User: The target is a calcineurin-like phosphoesterase domain-containing protein from Actinomycetes: MRFLHTADWQLGMTRHFLAGDAQPRYSAARRDAVAGLKALAADVGAEFVVVAGDVFEHNQLAPQVISQSLEAMRAIGIPVYLLPGNHDPLDASSVYTSALFKAERPDNVVVLDRPGAHEVRPGLQIVAAPWRSKAPTTDLVAEVLATLSAADDTRVLVAHGGVDVLDPDRDKPSLIRLAELDRALADGQIHYVALGDKHSLTNVGASGRCGTPAPRK

The starting design is a 67-residue minibinder: MKVMVRPLNRPDKDTPGFVTVTEDNELIYRDLKGKILKSKKLTDEEVEKFLKEHPFAALPPLFGVEI

The predicted pose of the binder on its target:
Amino acid sequence: MRFLHTADWQLGMTRHFLAGDAQPRYSAARRDAVAGLKALAADVGAEFVVVAGDVFEHNQLAPQVISQSLEAMRAIGIPVYLLPGNHDPLDASSVYTSALFKAERPDNVVVLDRPGAHEVRPGLQIVAAPWRSKAPTTDLVAEVLATLSAADDTRVLVAHGGVDVLDPDRDKPSLIRLAELDRALADGQIHYVALGDKHSLTNVGASGRCGTPAPRK
Amino acid sequence: MKVMVRPLNRPDKDTPGFVTVTEDNELIYRDLKGKILKSKKLTDEEVEKFLKEHPFAALPPLFGVEI
């Protein structure tokens, strides 16, 4: 089974220090790259795409930005699973529940809008830990893992956030606990972790289980 | 169960791994584990030219996963 793992597109991002036409050109380059995932997915034989949080820069985007973003995702042509992150949480102002998004959401775009298992196809699940506010008070990943029953399905956990061992304030409820991910992988509860994190680009798809010759134990 | 993960951003021939271009016009080279190997500040014109040849550098790291 093959898929594309990406995150942190932050569609609609603007930079106040960009001069002249640089902002429109940069925004177009991101949308073109998103649409270009069609050809890349065909080349590698990917069945779907997961976007592990912060798909949009924020929940107050102009209608044209939302429409252009959804058109770029439609062009991918295979299923695209979007996880709400800390920039675009499922709160009262959510882009994902707006009238425009609902009216224009392409058939191939799926929002992971509830925590827990989502069926991709028989034998394959996405386990989602979506952000529902900018300040979660609980460990979203631990809560979702605790709800999983034993199954023979292949499970891809899709989550967003900083990793606890990398943050000086390790007690933050929003942090993802590396030891809990390692436990869930070792127990066979999940088989891959698709992480996104705007504060760290370290190794989100390589949670210590990707193709290394031997475990260091 | 065997899991294989590879970056799909096109690497520089001298840098094993993948490349990204930030909104701050920084070209960042990373190894396969995402460790920053080097970075280079680009002009707007250099970014436009680079992204025309390497469009996926406009996205954060993009992985192909096989399970």

Where does it sit?

Reply: The binder's C-terminal strand pairs with the target's N-terminal strand through backbone hydrogen bonds to target Met1, Phe3 and His5. In the preceding binder loop, Phe56 and Leu62 rest against Leu37 and Leu40 of a target helix. All structures and effects described here are computed, not measured by experiment.

User: What is the net effect on binding of Met1Gln with Val65Ile?

Reply: Essentially none is predicted, so the starting design remains the parent, the best design so far. In the binder's terminal strand, Ile65 keeps valine's contacts with target Phe3 and Tyr192 and adds His5. However, Gln1 only grazes target His191, where methionine packed, and binder Val5 leaves target Tyr192. Gains and losses may cancel.

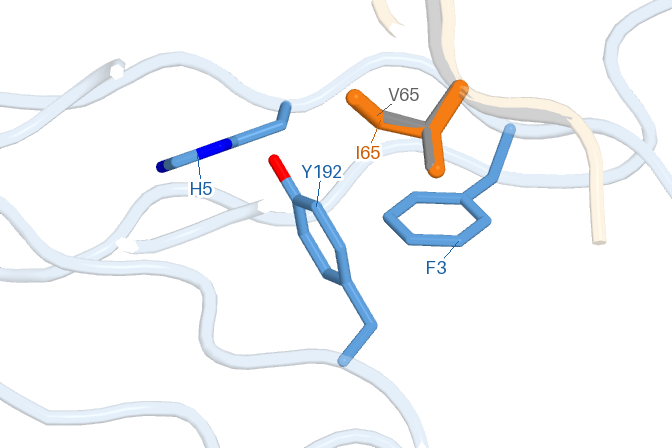
Val65Ile is shown with the old side chain gray, the new one orange, and target Phe3, His5 and Tyr192 blue. Here and below, any dashes link polar atoms that lie close in one sampled model; the text counts only contacts that most of the models share.

User: Do Thr22Ile, Lys33His and Leu62His leave affinity intact?

Reply: No, predicted affinity drops sharply. His62 keeps leucine's neighbors and hydrogen-bonds to target Thr6, but a polar ring probably suits target Leu37 and Leu40 poorly. Binder loop position 33 also loses its backbone bond to target Asn203, while strand position 22 stays marginal, so the blame may be shared.

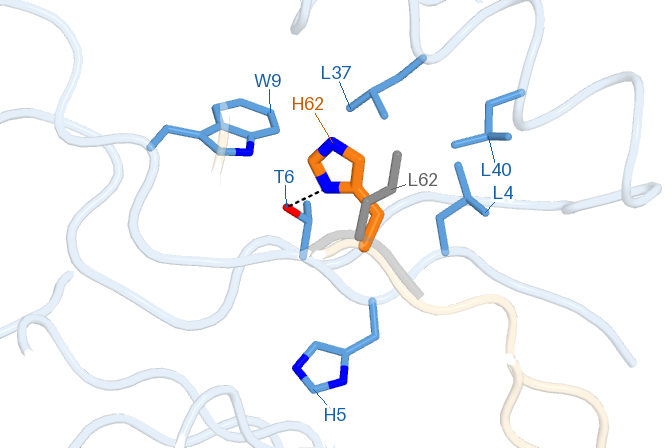
Leu62His is shown with target Thr6, Leu37 and Leu40.

User: Is the mutant with Pro61Met and Phe63Leu predicted to strengthen or weaken binding?

Reply: It is predicted to strengthen it, and becomes the parent. Binder loop residue Pro61 lay against target Leu201, whereas methionine reaches His5, Thr6 and Ala7 and makes a backbone hydrogen bond to Thr6. Leu63 gives up target Val204 but preserves the strand pairing with His5. A more flexible residue at 61 may help the loop follow the target strand, though neither replacement is tested alone.

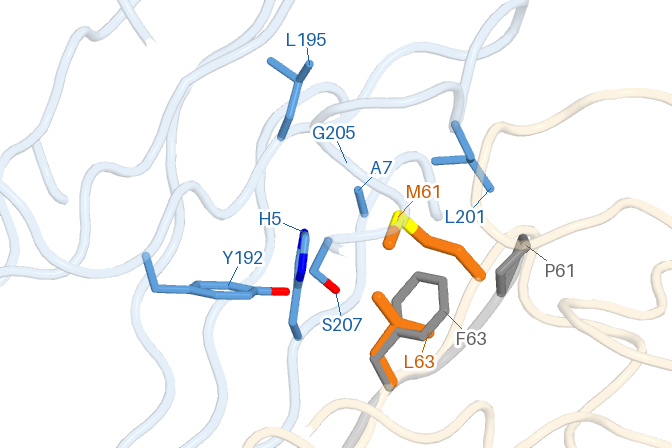
Phe63Leu and Pro61Met are shown with target His5, Ala7 and Leu201.

User: True or false: Phe18Tyr with Glu66Pro would boost affinity.

Reply: False; modelled affinity falls steeply, and the binder shifts. Pro66 touches target Met1 but loses glutamate's salt bridge to Arg2, and proline's constrained backbone probably distorts the pairing strand. On another binder strand, Tyr18 trades packing against target Leu201 for a hydrogen bond to its backbone.

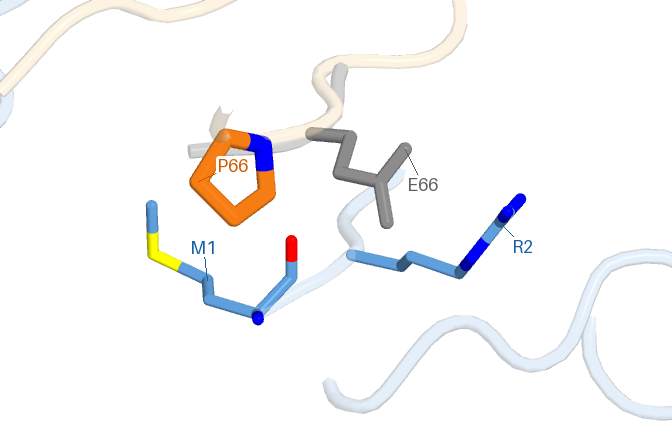
Glu66Pro is shown with target Met1 and Arg2.

User: What is the net effect of Met1Glu with Leu62Ala?

Reply: A net loss in predicted binding. Alanine seems too short to replace leucine against target Leu37 and Leu40, and Glu1 only brushes target His191, where methionine packed. Both replacements remove nonpolar contact, so either could contribute.

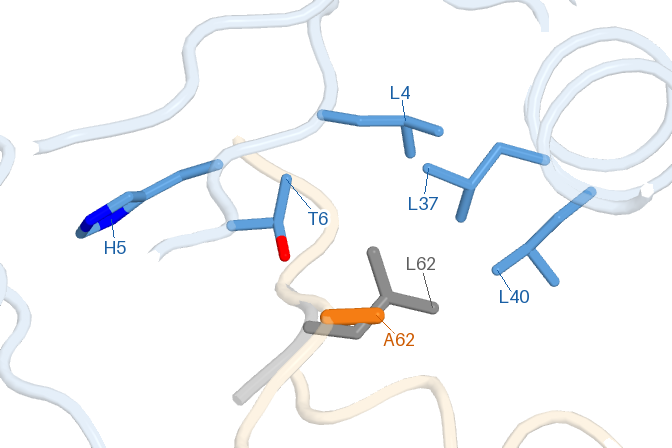
Leu62Ala is shown with target Leu4, Leu37 and Leu40.

User: Does affinity survive Val5Asn, Asn25Phe and Gly34Glu?

Reply: Yes, computed affinity is about level, and the parent stays. Binder strand position 25, previously without a stable contact, now meets target Leu18, Ala22 and Tyr26, and loop residue Glu34 settles against target Leu201 and Thr202, which glycine hardly reached. Perhaps offsetting this, Asn5 loses valine's packing against target Tyr192, and the binder shifts.

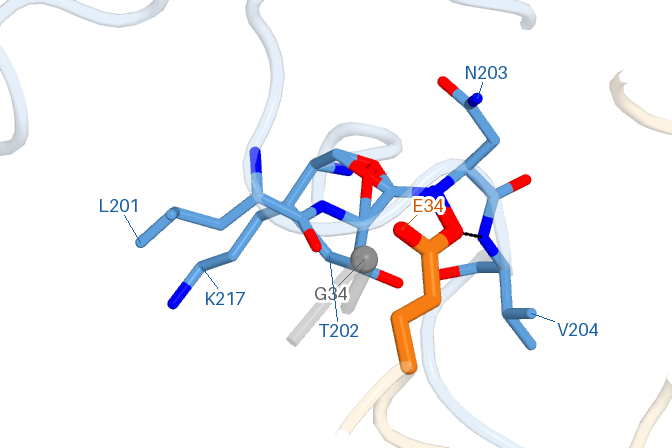
Gly34Glu is shown with target Leu201 and Thr202.

User: Should Asn25Asp with Phe56Val strengthen or weaken binding?

Reply: The pair is predicted to weaken it. Asp25 gains a salt bridge to target Arg15, but Val56 only skims the target helix where phenylalanine covered Ala33, Gly36, Leu37 and Leu40. A new charge pair probably cannot repay the loss of that broad hydrophobic contact.

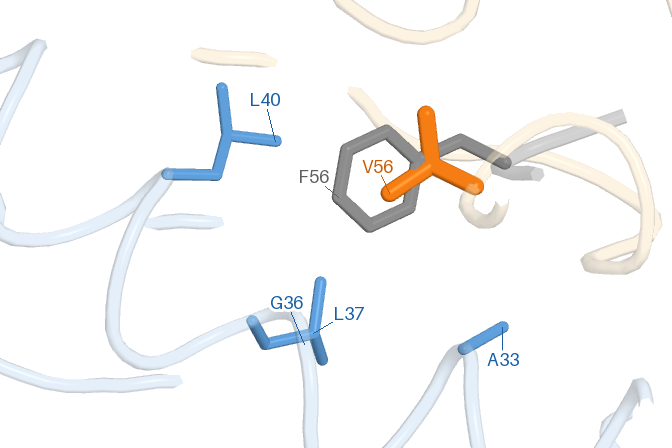
Phe56Val is shown with target Ala33, Gly36, Leu37 and Leu40.

User: True or false: Lys2Tyr, Gly34Ser and Leu62Arg would raise affinity.

Reply: False; the prediction is far worse. This mutant cannot be placed reliably on the target, so there are no new contacts to interpret. Binder loop positions 2 and 34 make little or no contact in the parent, so a charge at 62, facing target Leu37 and Leu40, is a plausible cause.

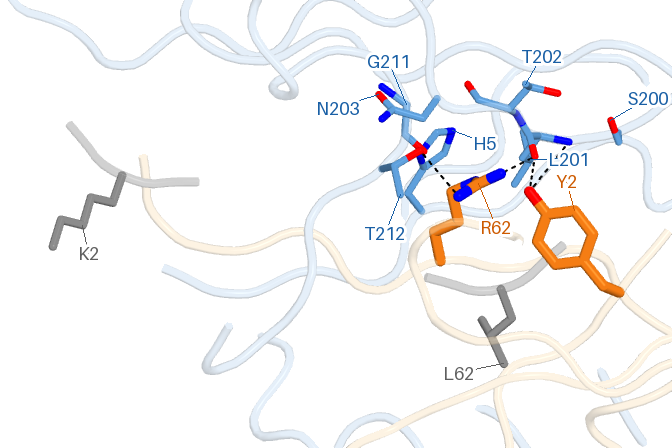
Leu62Arg and Lys2Tyr are shown with target His5, Leu201 and Thr202.

User: What do Lys33Asn and Leu62Ala do to binding overall?

Reply: They bring a predicted loss. Binder position 33 only grazes target Leu201 and Thr202 with either side chain, while Ala62 again gives up the packing against target Leu37 and Leu40. The same setback beside a different replacement points toward the missing leucine.

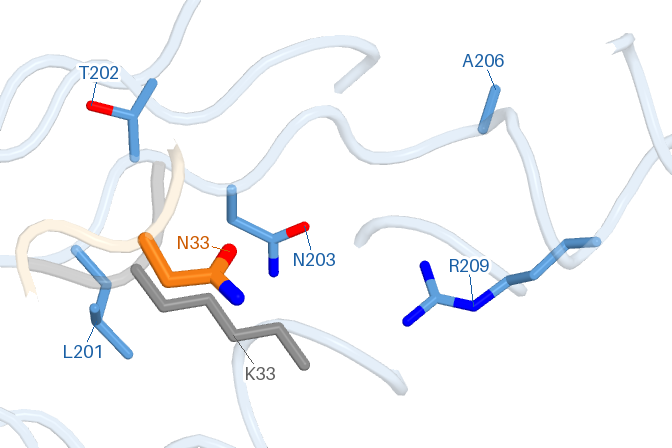
Lys33Asn is shown with target Leu201 and Thr202.

User: Is affinity preserved with Val3Asn, Asp24Tyr and Gly34Val?

Reply: No, a large drop is expected. The binder moves, and none of these new loop residues holds a lasting contact. Val3's packing against target Tyr192 disappears, along with the light touches of Asp24 on target Arg15 and Gly34 on target Leu201 and Thr202. Binder Asp44 also ends up near target Asp21, where like charges may repel.

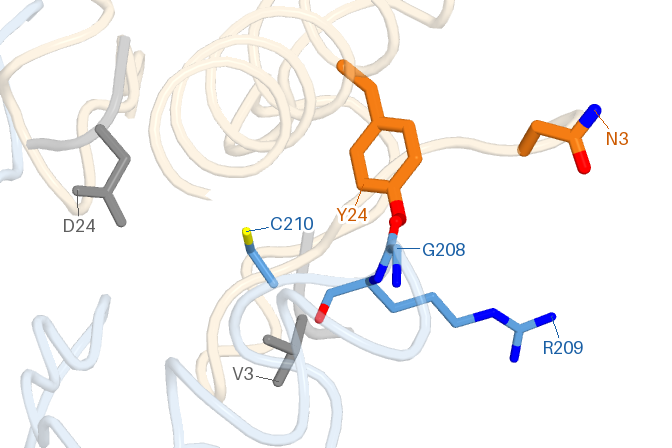
Val3Asn and Asp24Tyr are shown with target Gly208, Arg209 and Cys210, with the old binder laid onto the new pose.

User: Would Leu32Asp, Ala58Tyr and Leu62Met make binding stronger or weaker?

Reply: Weaker, by prediction. Among these loop residues, Asp32 gains a backbone hydrogen bond to target Thr202, while Tyr58 adds target Tyr26 but loses alanine's backbone bond to Arg30. Met62 still meets target Leu37 and Leu40. The bulky tyrosine may unsettle the loop, or methionine may fit less snugly than leucine; the contacts do not decide it.

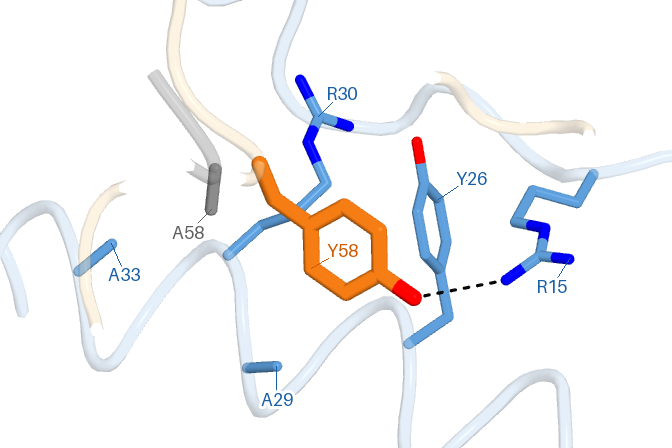
Ala58Tyr is shown with target Tyr26, Ala29 and Arg30.

User: True or false: Phe18Tyr with Pro60Ile would improve affinity.

Reply: False; predicted affinity stays about level, and the parent is kept. Tyr18 loosens phenylalanine's contact with target Leu201, and loop residue Ile60 merely brushes target Asp8, where proline packed against Asp8 and Arg30. These contacts appear dispensable, which also suggests that Glu66Pro drove the earlier loss alongside Phe18Tyr.

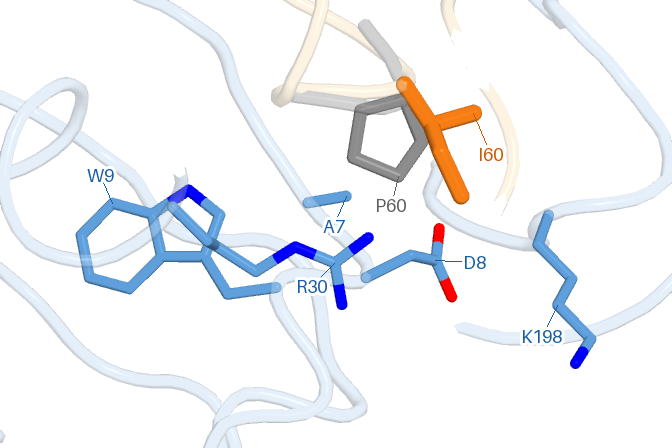
Pro60Ile is shown with target Asp8 and Arg30.

User: What is the net effect of Thr22Tyr with Gly64Leu?

Reply: A net gain in predicted binding, making this mutant the parent. In the pairing strand, Leu64 reaches target Arg2 and Val44, where glycine had no side chain to offer. Tyr22 lies against target Arg216, whereas threonine only grazed Tyr26, and binder Asp24 and Glu26 form salt bridges to that arginine. Either the added packing or the charge pairing could help.

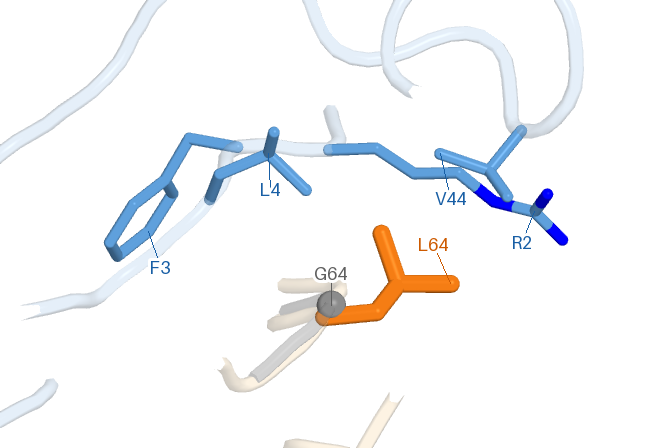
Gly64Leu is shown with target Arg2 and Val44.

User: Do Glu26Arg and Leu62Phe leave affinity intact?

Reply: No, computed affinity falls a long way. Reversing the charge at binder strand position 26 removes its salt bridge to target Arg216, and binder Asp24 loses its bridge too. Phe62 touches target Thr6 and Leu40 but loses leucine's contacts with Leu4 and Leu37, suggesting that shape matters there as well as hydrophobicity.

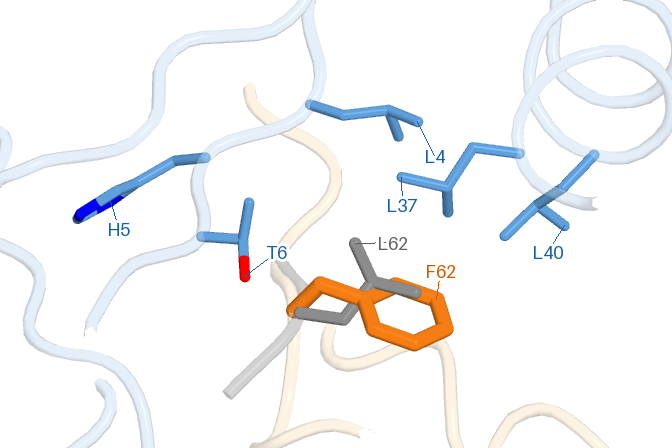
Leu62Phe is shown with target Leu4, Thr6, Leu37 and Leu40.

User: Are Thr15Tyr, Tyr22Asp and Val65Ile predicted to strengthen or weaken binding?

Reply: They are predicted to strengthen it, and this mutant becomes the parent. Ile65 again adds target His5 to valine's contacts. Binder loop position 15 has no stable contact before or after, Asp22 leaves target Arg216 and only grazes Tyr26, and binder Asp24 and Glu26 lose their bridges to Arg216. The contacts do not readily explain the gain, especially as Val65Ile earlier appeared in a neutral mutant.

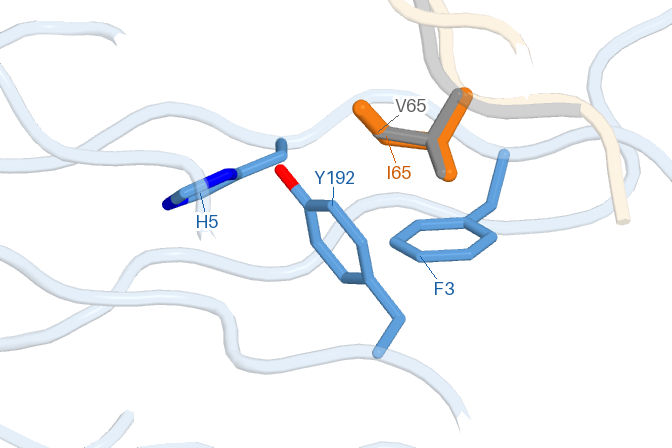
Val65Ile is shown with target Phe3, His5 and Tyr192.

User: True or false: Glu23Met with Ile65Tyr would boost affinity.

Reply: False; predicted affinity goes down. Tyr65 keeps isoleucine's contacts and adds hydrogen bonds to target His5 and the backbone of Val193 and Gly211. Loop residue Met23 spreads onto target Thr14, Leu18 and Tyr26 but forfeits glutamate's salt bridge to Arg216. The binder also shifts, losing its Met1 contact with target His191 and its Val3 contact with target Tyr192. Richer local contacts may come at the expense of overall fit.

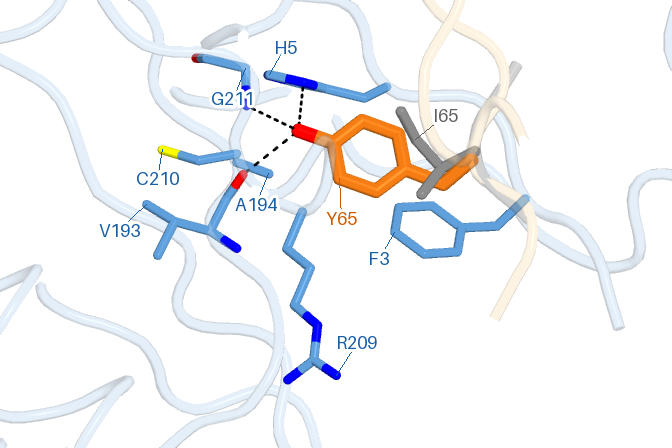
Ile65Tyr is shown with target Phe3, His5, Val193 and Gly211.

User: Which design is best overall?

Reply: The one carrying Thr15Tyr, Thr22Asp, Pro61Met, Phe63Leu, Gly64Leu and Val65Ile relative to the start. It is predicted to bind far better than the starting design, with a confidently modelled interface: MKVMVRPLNRPDKDYPGFVTVDEDNELIYRDLKGKILKSKKLTDEEVEKFLKEHPFAALPMLLLIEI

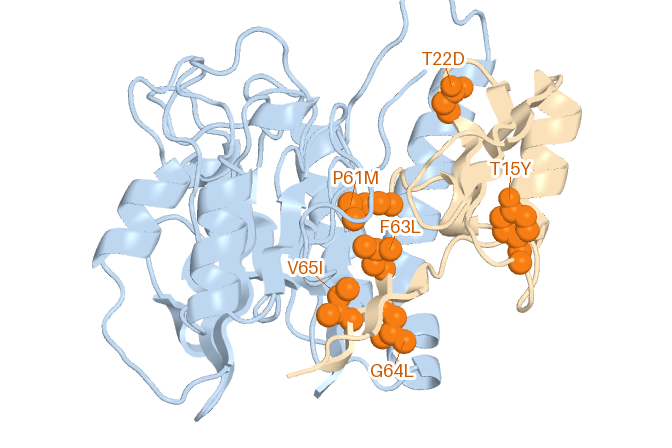
The whole final complex is shown with the target pale blue, the binder pale orange and the side chains that differ from the start as orange spheres.

User: What does this target want from a binder?

Reply: The predictions favor a binder strand at positions 63 to 67 that pairs with target Met1, Phe3 and His5. Its preferred side chains are aliphatic, as in Leu63, Leu64, Ile65 and Ile67, with Glu66 facing target Arg2. In the preceding loop, they favor flexible Met61 along target His5 to Ala7, and aromatic Phe56 and branched Leu62 against target Leu37 and Leu40. Acidic binder residues at 23, 24 and 26 complement target Arg216, Arg15 and Lys217, although those pairings vary between designs.

Because the replacements come in groups, these preferences are inferences. The most consistent is to keep Leu62, since every mutant replacing it fares worse. The predictions also argue against proline at 66, a small side chain at 56, a positive charge at 26, and bulk at 65 that adds contacts while displacing the rest of the binder.